# Antibody substitutions against a Mu-like prophage FluMu protein

The target is the Mu-like prophage FluMu N-terminal domain-containing protein from bacterium ADurb.Bin236.

Target sequence: MIKIRNLTPGILHIPAAKLRLQGNAVTGVPEITPEIKKQIDAGRIAVVTDEEAAKAPAPKLPAPPADYQKLDEADAIEFVEDATDPKVIQTILQTEQRGSVIKALKERLKEIGDARK

Starting Fv, numbered sequentially along each chain: VH: EVQLAESGGGLVQPGGSLRLSCAASGFTLSDHFMHWVRQVTGNGLEWVSTILTKGSIDYSDSVKGRFTVSRENAKNALFLQINGLRAGDTAVYYCAREPDPDIKEEGLWGRGTLVTVSS VL: DIQMTQSPSSLSASLGDRVTITCRASQTVNRFLNWYQQKPGKAPKLLIYGASKLDIGVPSRFSGSGSGTDFTLTISSLQPEDFATYYCQQDNVLGPWTFGQGTRLEIK

All structures are predicted, and every binding outcome is computed from them rather than measured.

## Variant 1

What happens with VH Phe33 to Leu, VH Asp100 to Glu and VL Val93 to Tyr? Phe33 rests against target Lys103, Lys106 and Glu107, Asp100 pairs with target Lys103, and Val93 meets target Leu93, Lys106 and Leu109.

Result: This is a poorer predicted binder than the starting design. It cannot be placed reliably on the target, so contacts offer no explanation.

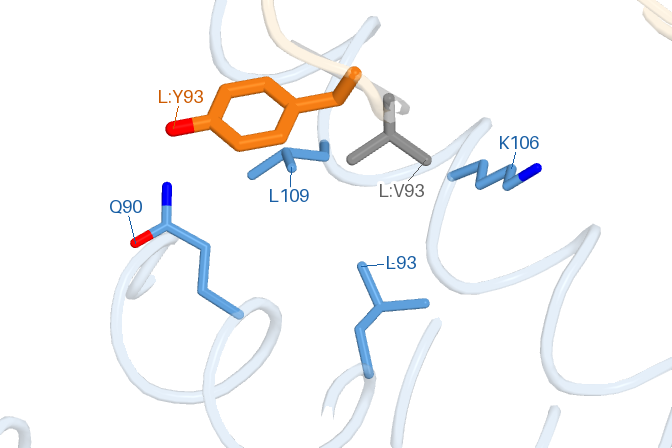
VL Val93 to Tyr, overlaid on the earlier pose near target Gln90, Leu93, Lys106 and Leu109, with the old side chain gray, the new one orange and target residues blue. Each close-up shows one of several predicted models, with close polar atoms joined by dashes; a bond that most other predictions lack is treated as absent in the text.

## Variant 2

How do VH Phe33 to Glu, VL Asn30 to Ala and VL Leu94 to Ala fare? Phe33 covers target Lys103, Lys106 and Glu107, Asn30 touches target Gln94, and Leu94 grazes target Gln90 and Leu109.

Result: The modelled interaction gets much weaker. No dependable pose emerges, though removing so much nonpolar surface may contribute.

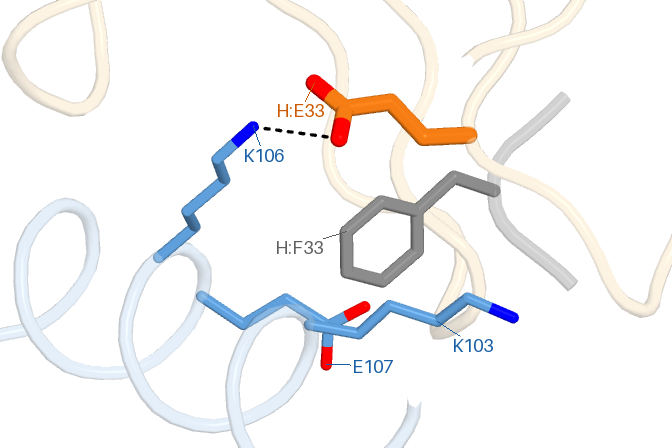
VH Phe33 to Glu, with target Lys103, Lys106 and Glu107.

## Variant 3

What does VL Asn92 to Tyr do alone? The asparagine has no consistent contact with the target.

Result: The variant outperforms the start in silico and is carried forward. Tyrosine hydrogen-bonds to target Gln90 and lies against target Leu109. Its longer reach, with a nonpolar ring and polar tip, probably suits this mixed patch.

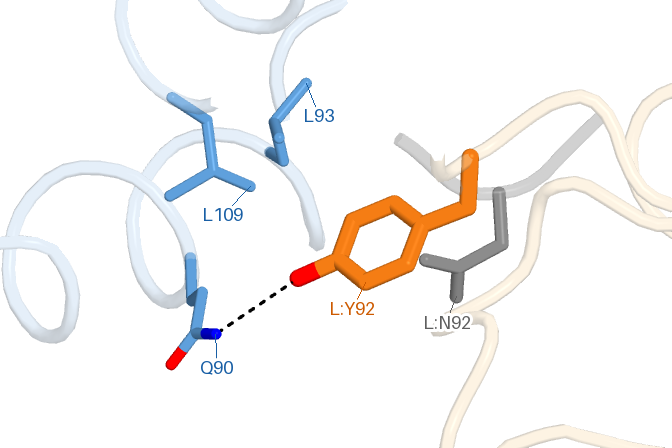
VL Asn92 to Tyr, with target Gln90, Leu93 and Leu109.

## Variant 4

What follows from VH Asp58 to Asn with VL Phe32 to Tyr? Asp58 forms a salt bridge with target Lys110, while Phe32 sits against target Leu93, Ile102 and Lys106.

Result: Predicted binding is about level with the best design so far, which stays. Asn58 holds target Lys110 through a hydrogen bond and packing. Tyr32 loses target Ile102 but hydrogen-bonds to the backbone of target Leu93, so gains and losses may cancel.

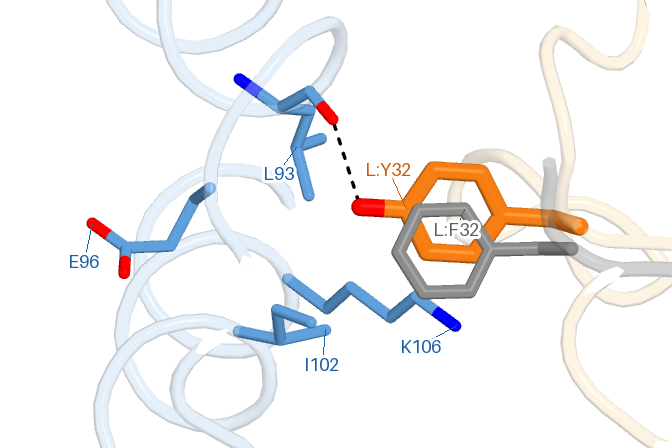
VL Phe32 to Tyr in the new pose, with target Leu93, Glu96, Ile102 and Lys106.

## Variant 5

What about VH Phe33 to Leu with VL Tyr92 to Val? The first ring contacts target Lys103, Lys106 and Glu107, and the second reaches target Gln90 and Leu109.

Result: The pair is expected to hurt badly. Leu33 only brushes target Glu107, and Val92 makes glancing contacts without the hydrogen bond. Both side chains seem too small to replace the rings.

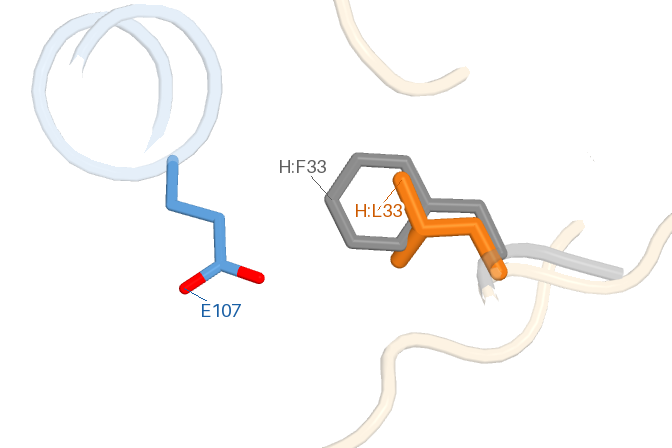
VH Phe33 to Leu in the new pose, with target Glu107.

## Variant 6

How do VH Asp31 to Glu, VH Asp102 to Lys and VL Lys53 to Thr compare? Asp102 hydrogen-bonds to the backbone of target Gly99, while Asp31 and Lys53 skim target Lys103 and Gln97, respectively.

Result: This variant underperforms in silico. Lys102 gains a salt bridge to target Glu73 but loses the backbone bond, and the other two positions lose touch. VH Glu98 and Pro101 also give up contacts, suggesting that one new charge pair cannot offset a loosened CDR-H3.

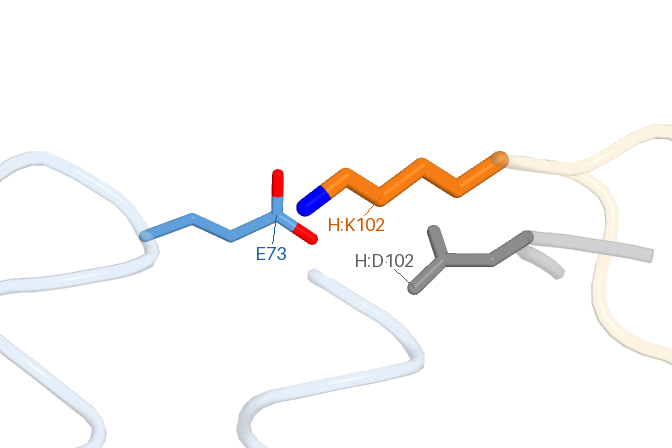
VH Asp102 to Lys in the new pose, with target Glu73.

## Variant 7

What comes of VH Ser56 to Leu with VL Leu94 to Thr? Ser56 makes no lasting contact, and Leu94 leans on target Lys106.

Result: The modelled interaction gets stronger, and both substitutions are kept. Leu56 settles against target Lys110 and Glu111, while Thr94 retains target Lys106. Charged side chains have nonpolar stems that leucine can cover, a plausible but unisolated source of the gain.

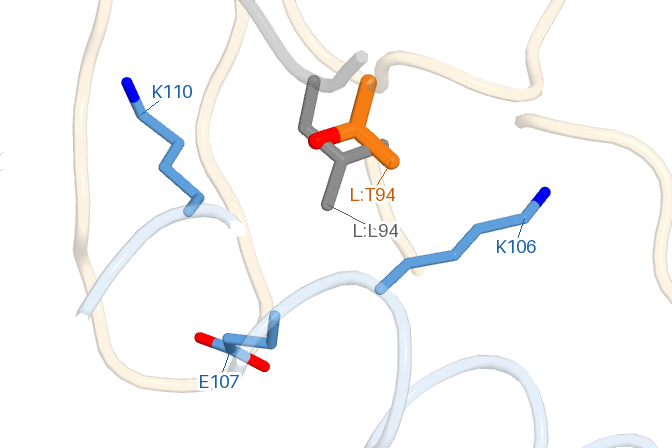
VL Leu94 to Thr, with target Lys106, Glu107 and Lys110.

## Variant 8

What is the effect of VH Lys54 to Tyr with VH Asp102 to Tyr? Lys54 bridges target Glu81 and Glu111 and contacts Glu107. Asp102 hydrogen-bonds to the backbone of target Gly99 and Ser100.

Result: A far poorer predicted binder emerges, in a shifted pose. Tyr54 keeps target Glu107 but loses both salt bridges, and Tyr102 trades its hydrogen bonds for packing on target Gln97 and Ile102. The rings apparently cannot replace those polar links.

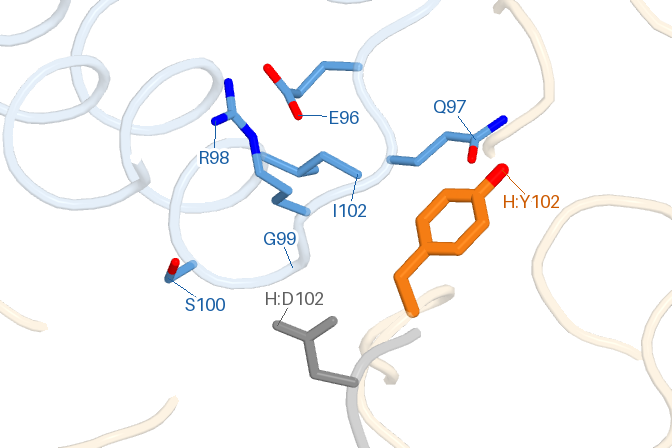
VH Asp102 to Tyr, with target residues Glu96 through Ser100 and Ile102.

## Variant 9

How does VH His32 to Tyr with VL Thr94 to Leu turn out? His32 lightly touches target Lys103, and Thr94 rests on target Lys106.

Result: These substitutions are expected to hurt. Tyr32 has no consistent contact, while Leu94 still meets target Lys106. Such small contact changes do not explain the decline.

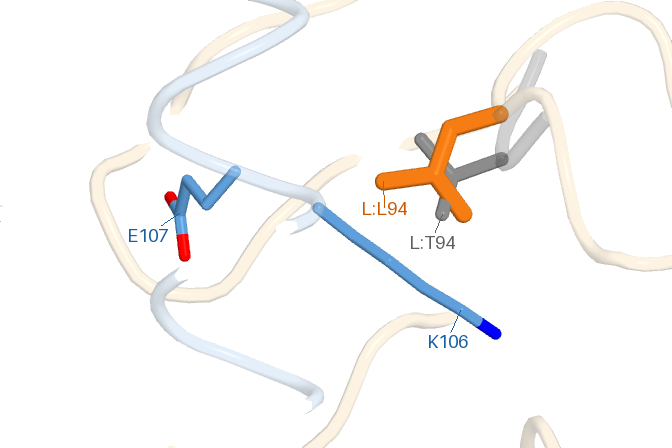
VL Thr94 to Leu in the new pose, with target Lys106 and Glu107.

## Variant 10

What happens with VH Phe33 to Tyr, VH Lys54 to Leu and VL Asp91 to Tyr? Phe33 covers target Lys103, Lys106 and Glu107. Lys54 pairs with target Glu81 and Glu111, and Asp91 with target Lys106.

Result: The variant underperforms severely in silico and has no trustworthy pose. Removing two charged partners could be responsible, so tyrosine at VH 33 cannot be judged separately.

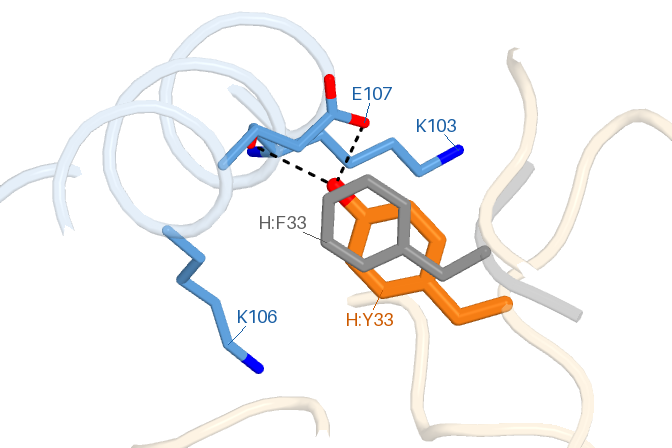
VH Phe33 to Tyr, with target Lys103, Lys106 and Glu107.

## Variant 11

What do VH Asp100 to His and VH Asp102 to Ser bring? Asp100 forms a salt bridge with target Lys103, and Asp102 bonds to the backbone of target Gly99 and Ser100.

Result: The modelled interaction gets weaker. His100 touches target Gly99 and Lys103 without a salt bridge, and Ser102 makes only faint contact. Carboxylates probably suit this spot, where a lysine lies beside the backbone NH groups that begin a helix.

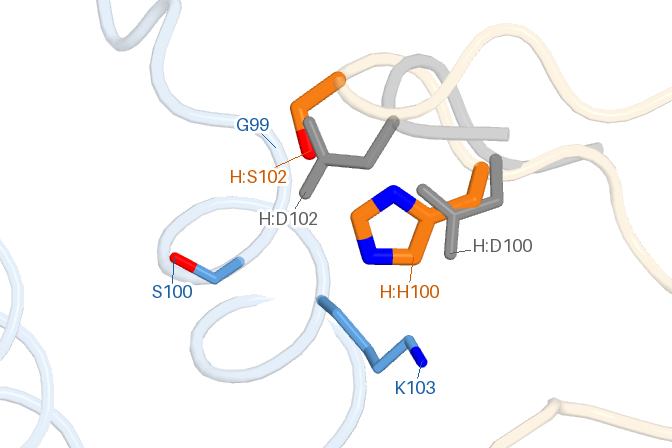
VH Asp100 to His and Asp102 to Ser in the new pose, with target Gly99, Ser100 and Lys103.

## Variant 12

How do VH Asp31 to Ser, VH Ile103 to Thr and VL Val93 to Leu perform? Asp31 grazes target Lys103, and in the best design so far neither of the others steadily contacts the target.

Result: This is a better predicted binder, and all three substitutions carry forward. The pose shifts, VL Leu93 packs against target Gln90 and Leu109, and VL Asn30 and Tyr92 hydrogen-bond to target Gln94. Ser31 and Thr103 add no contacts. Leucine's extra reach may matter, though the three are not separated here.

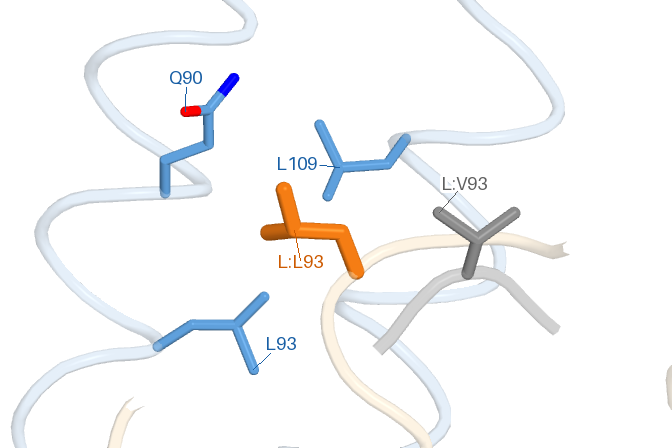
VL Val93 to Leu, with target Gln90, Leu93 and Leu109.

## Variant 13

What about VH Lys54 to Arg, VH Asp58 to Glu and VL Lys53 to His? Lys54 pairs with target Glu81, Asp58 pairs with target Lys110, and Lys53 hydrogen-bonds to target Gln97.

Result: Performance in silico is essentially unchanged, and the best design so far stays. Both salt bridges survive, and Arg54 adds one to target Glu111. Possibly offsetting this, Glu58 approaches the like-charged target Asp114 and His53 loses the hydrogen bond.

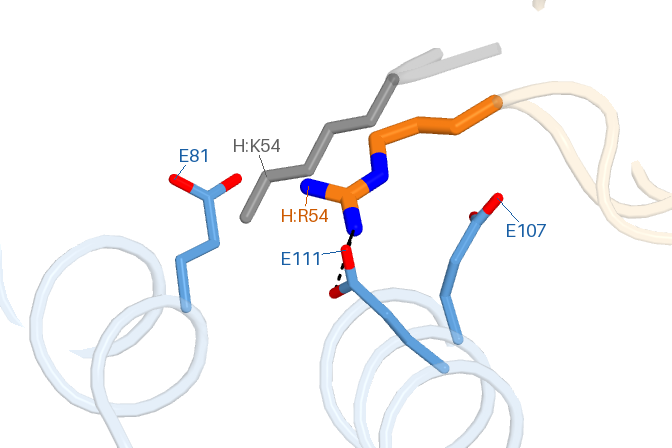
VH Lys54 to Arg, with target Glu81, Glu107 and Glu111.

## Variant 14

What follows from VH Asp58 to Gly, VL Asn30 to Asp and VL Thr94 to Trp? Asp58 pairs with target Lys110, Asn30 hydrogen-bonds to target Gln94, and Thr94 touches target Leu109 and Lys110.

Result: The modelled interaction gets far weaker. Trp94 spreads over target Pro86, Leu109, Ile112, Gly113 and Arg116, but the pose moves and the other two positions lose their polar links. The bulky ring may displace the binder, or the lost links may simply outweigh its packing.

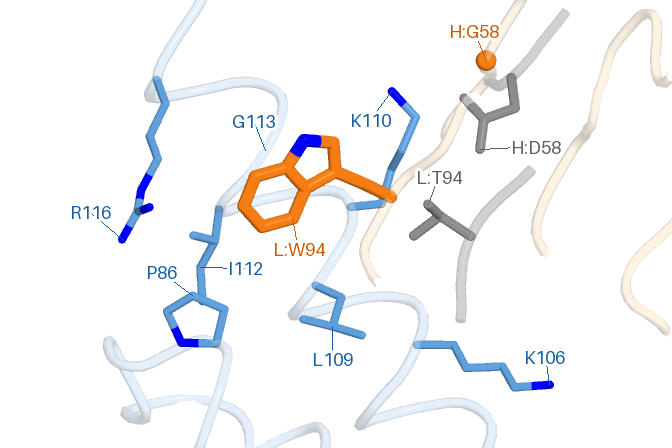
VL Thr94 to Trp and VH Asp58 to Gly, with target Pro86, Lys106, Leu109, Lys110, Ile112, Gly113 and Arg116.

## Variant 15

What does VL Leu93 to Gln do alone? The leucine lies against target Gln90 and Leu109.

Result: The substitution yields a poorer predicted binder. Glutamine only grazes target Gln90, and both it and VL Thr94 are out of contact with target Leu109. A polar amide probably covers that hydrophobic residue less well.

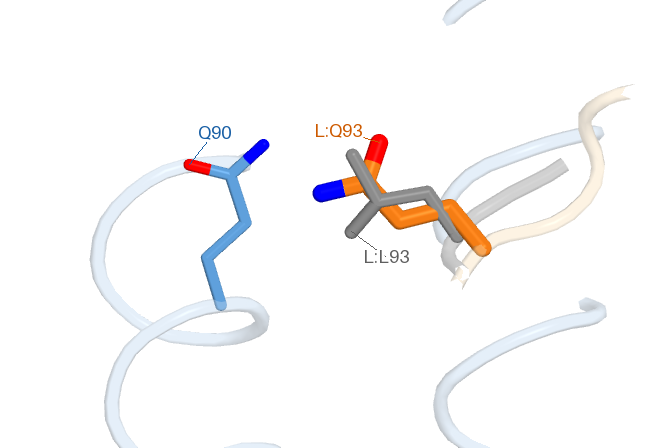
VL Leu93 to Gln in the new pose, with target Gln90.

## Variant 16

How do VH Phe33 to Glu, VL Phe32 to Leu and VL Leu93 to Met fare? Phe33 contacts target Lys103, Lys106 and Glu107, Phe32 contacts target Leu93, Ile102 and Lys106, and VL Leu93 contacts target Gln90 and Leu109.

Result: Together they are expected to hurt greatly, and no reliable pose is found. Losing both rings around target Lys106 is a plausible cause.

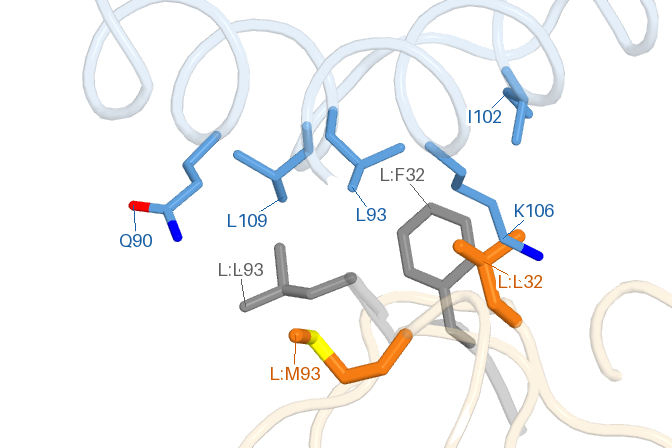
VL Phe32 to Leu and Leu93 to Met, with target Gln90, Leu93, Ile102, Lys106 and Leu109.

## What the predictions favor

Variant 12 is the overall best, carrying VH Ser31, Leu56 and Thr103 with VL Tyr92, Leu93 and Thr94. It is a far better predicted binder than the start, with a moderately confident modelled interface.

Final sequence: VH: EVQLAESGGGLVQPGGSLRLSCAASGFTLSSHFMHWVRQVTGNGLEWVSTILTKGLIDYSDSVKGRFTVSRENAKNALFLQINGLRAGDTAVYYCAREPDPDTKEEGLWGRGTLVTVSS VL: DIQMTQSPSSLSASLGDRVTITCRASQTVNRFLNWYQQKPGKAPKLLIYGASKLDIGVPSRFSGSGSGTDFTLTISSLQPEDFATYYCQQDYLTGPWTFGQGTRLEIK

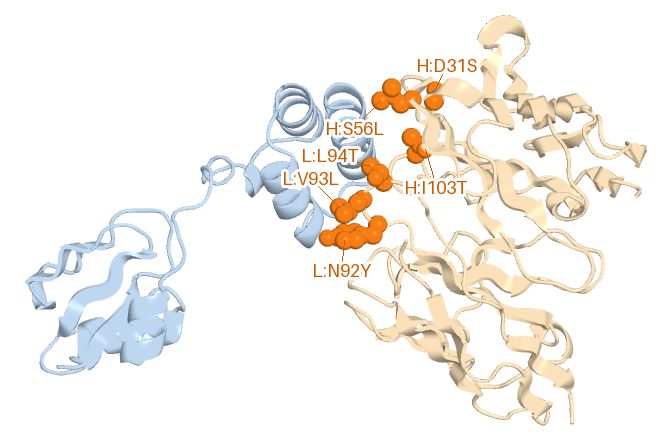
The final complex, with the target pale blue, the binder pale orange and side chains that differ from the start as orange spheres.

The predictions favor rings at VH 33 and VL 32, flanking target Lys106, and leucine at VH 56 against target Lys110 and Glu111. Single substitutions support tyrosine over asparagine at VL 92 and leucine over glutamine at VL 93, near target Gln90, Gln94 and Leu109.

Around this packing, they favor complementary charge: VH Asp100 for target Lys103, VL Asp91 for target Lys106, and lysine or arginine at VH 54 for target Glu81. VH 58 appears to accept Asp, Glu or Asn opposite target Lys110, while VH Asp102 suits the backbone at target Gly99 and Ser100.

They argue against replacing VH Phe33, shrinking VL Tyr92 or trading polar anchors for bulk, although those changes are only seen alongside others. A new salt bridge or a broader contact brings no predicted gain in the variants that sacrifice existing anchors.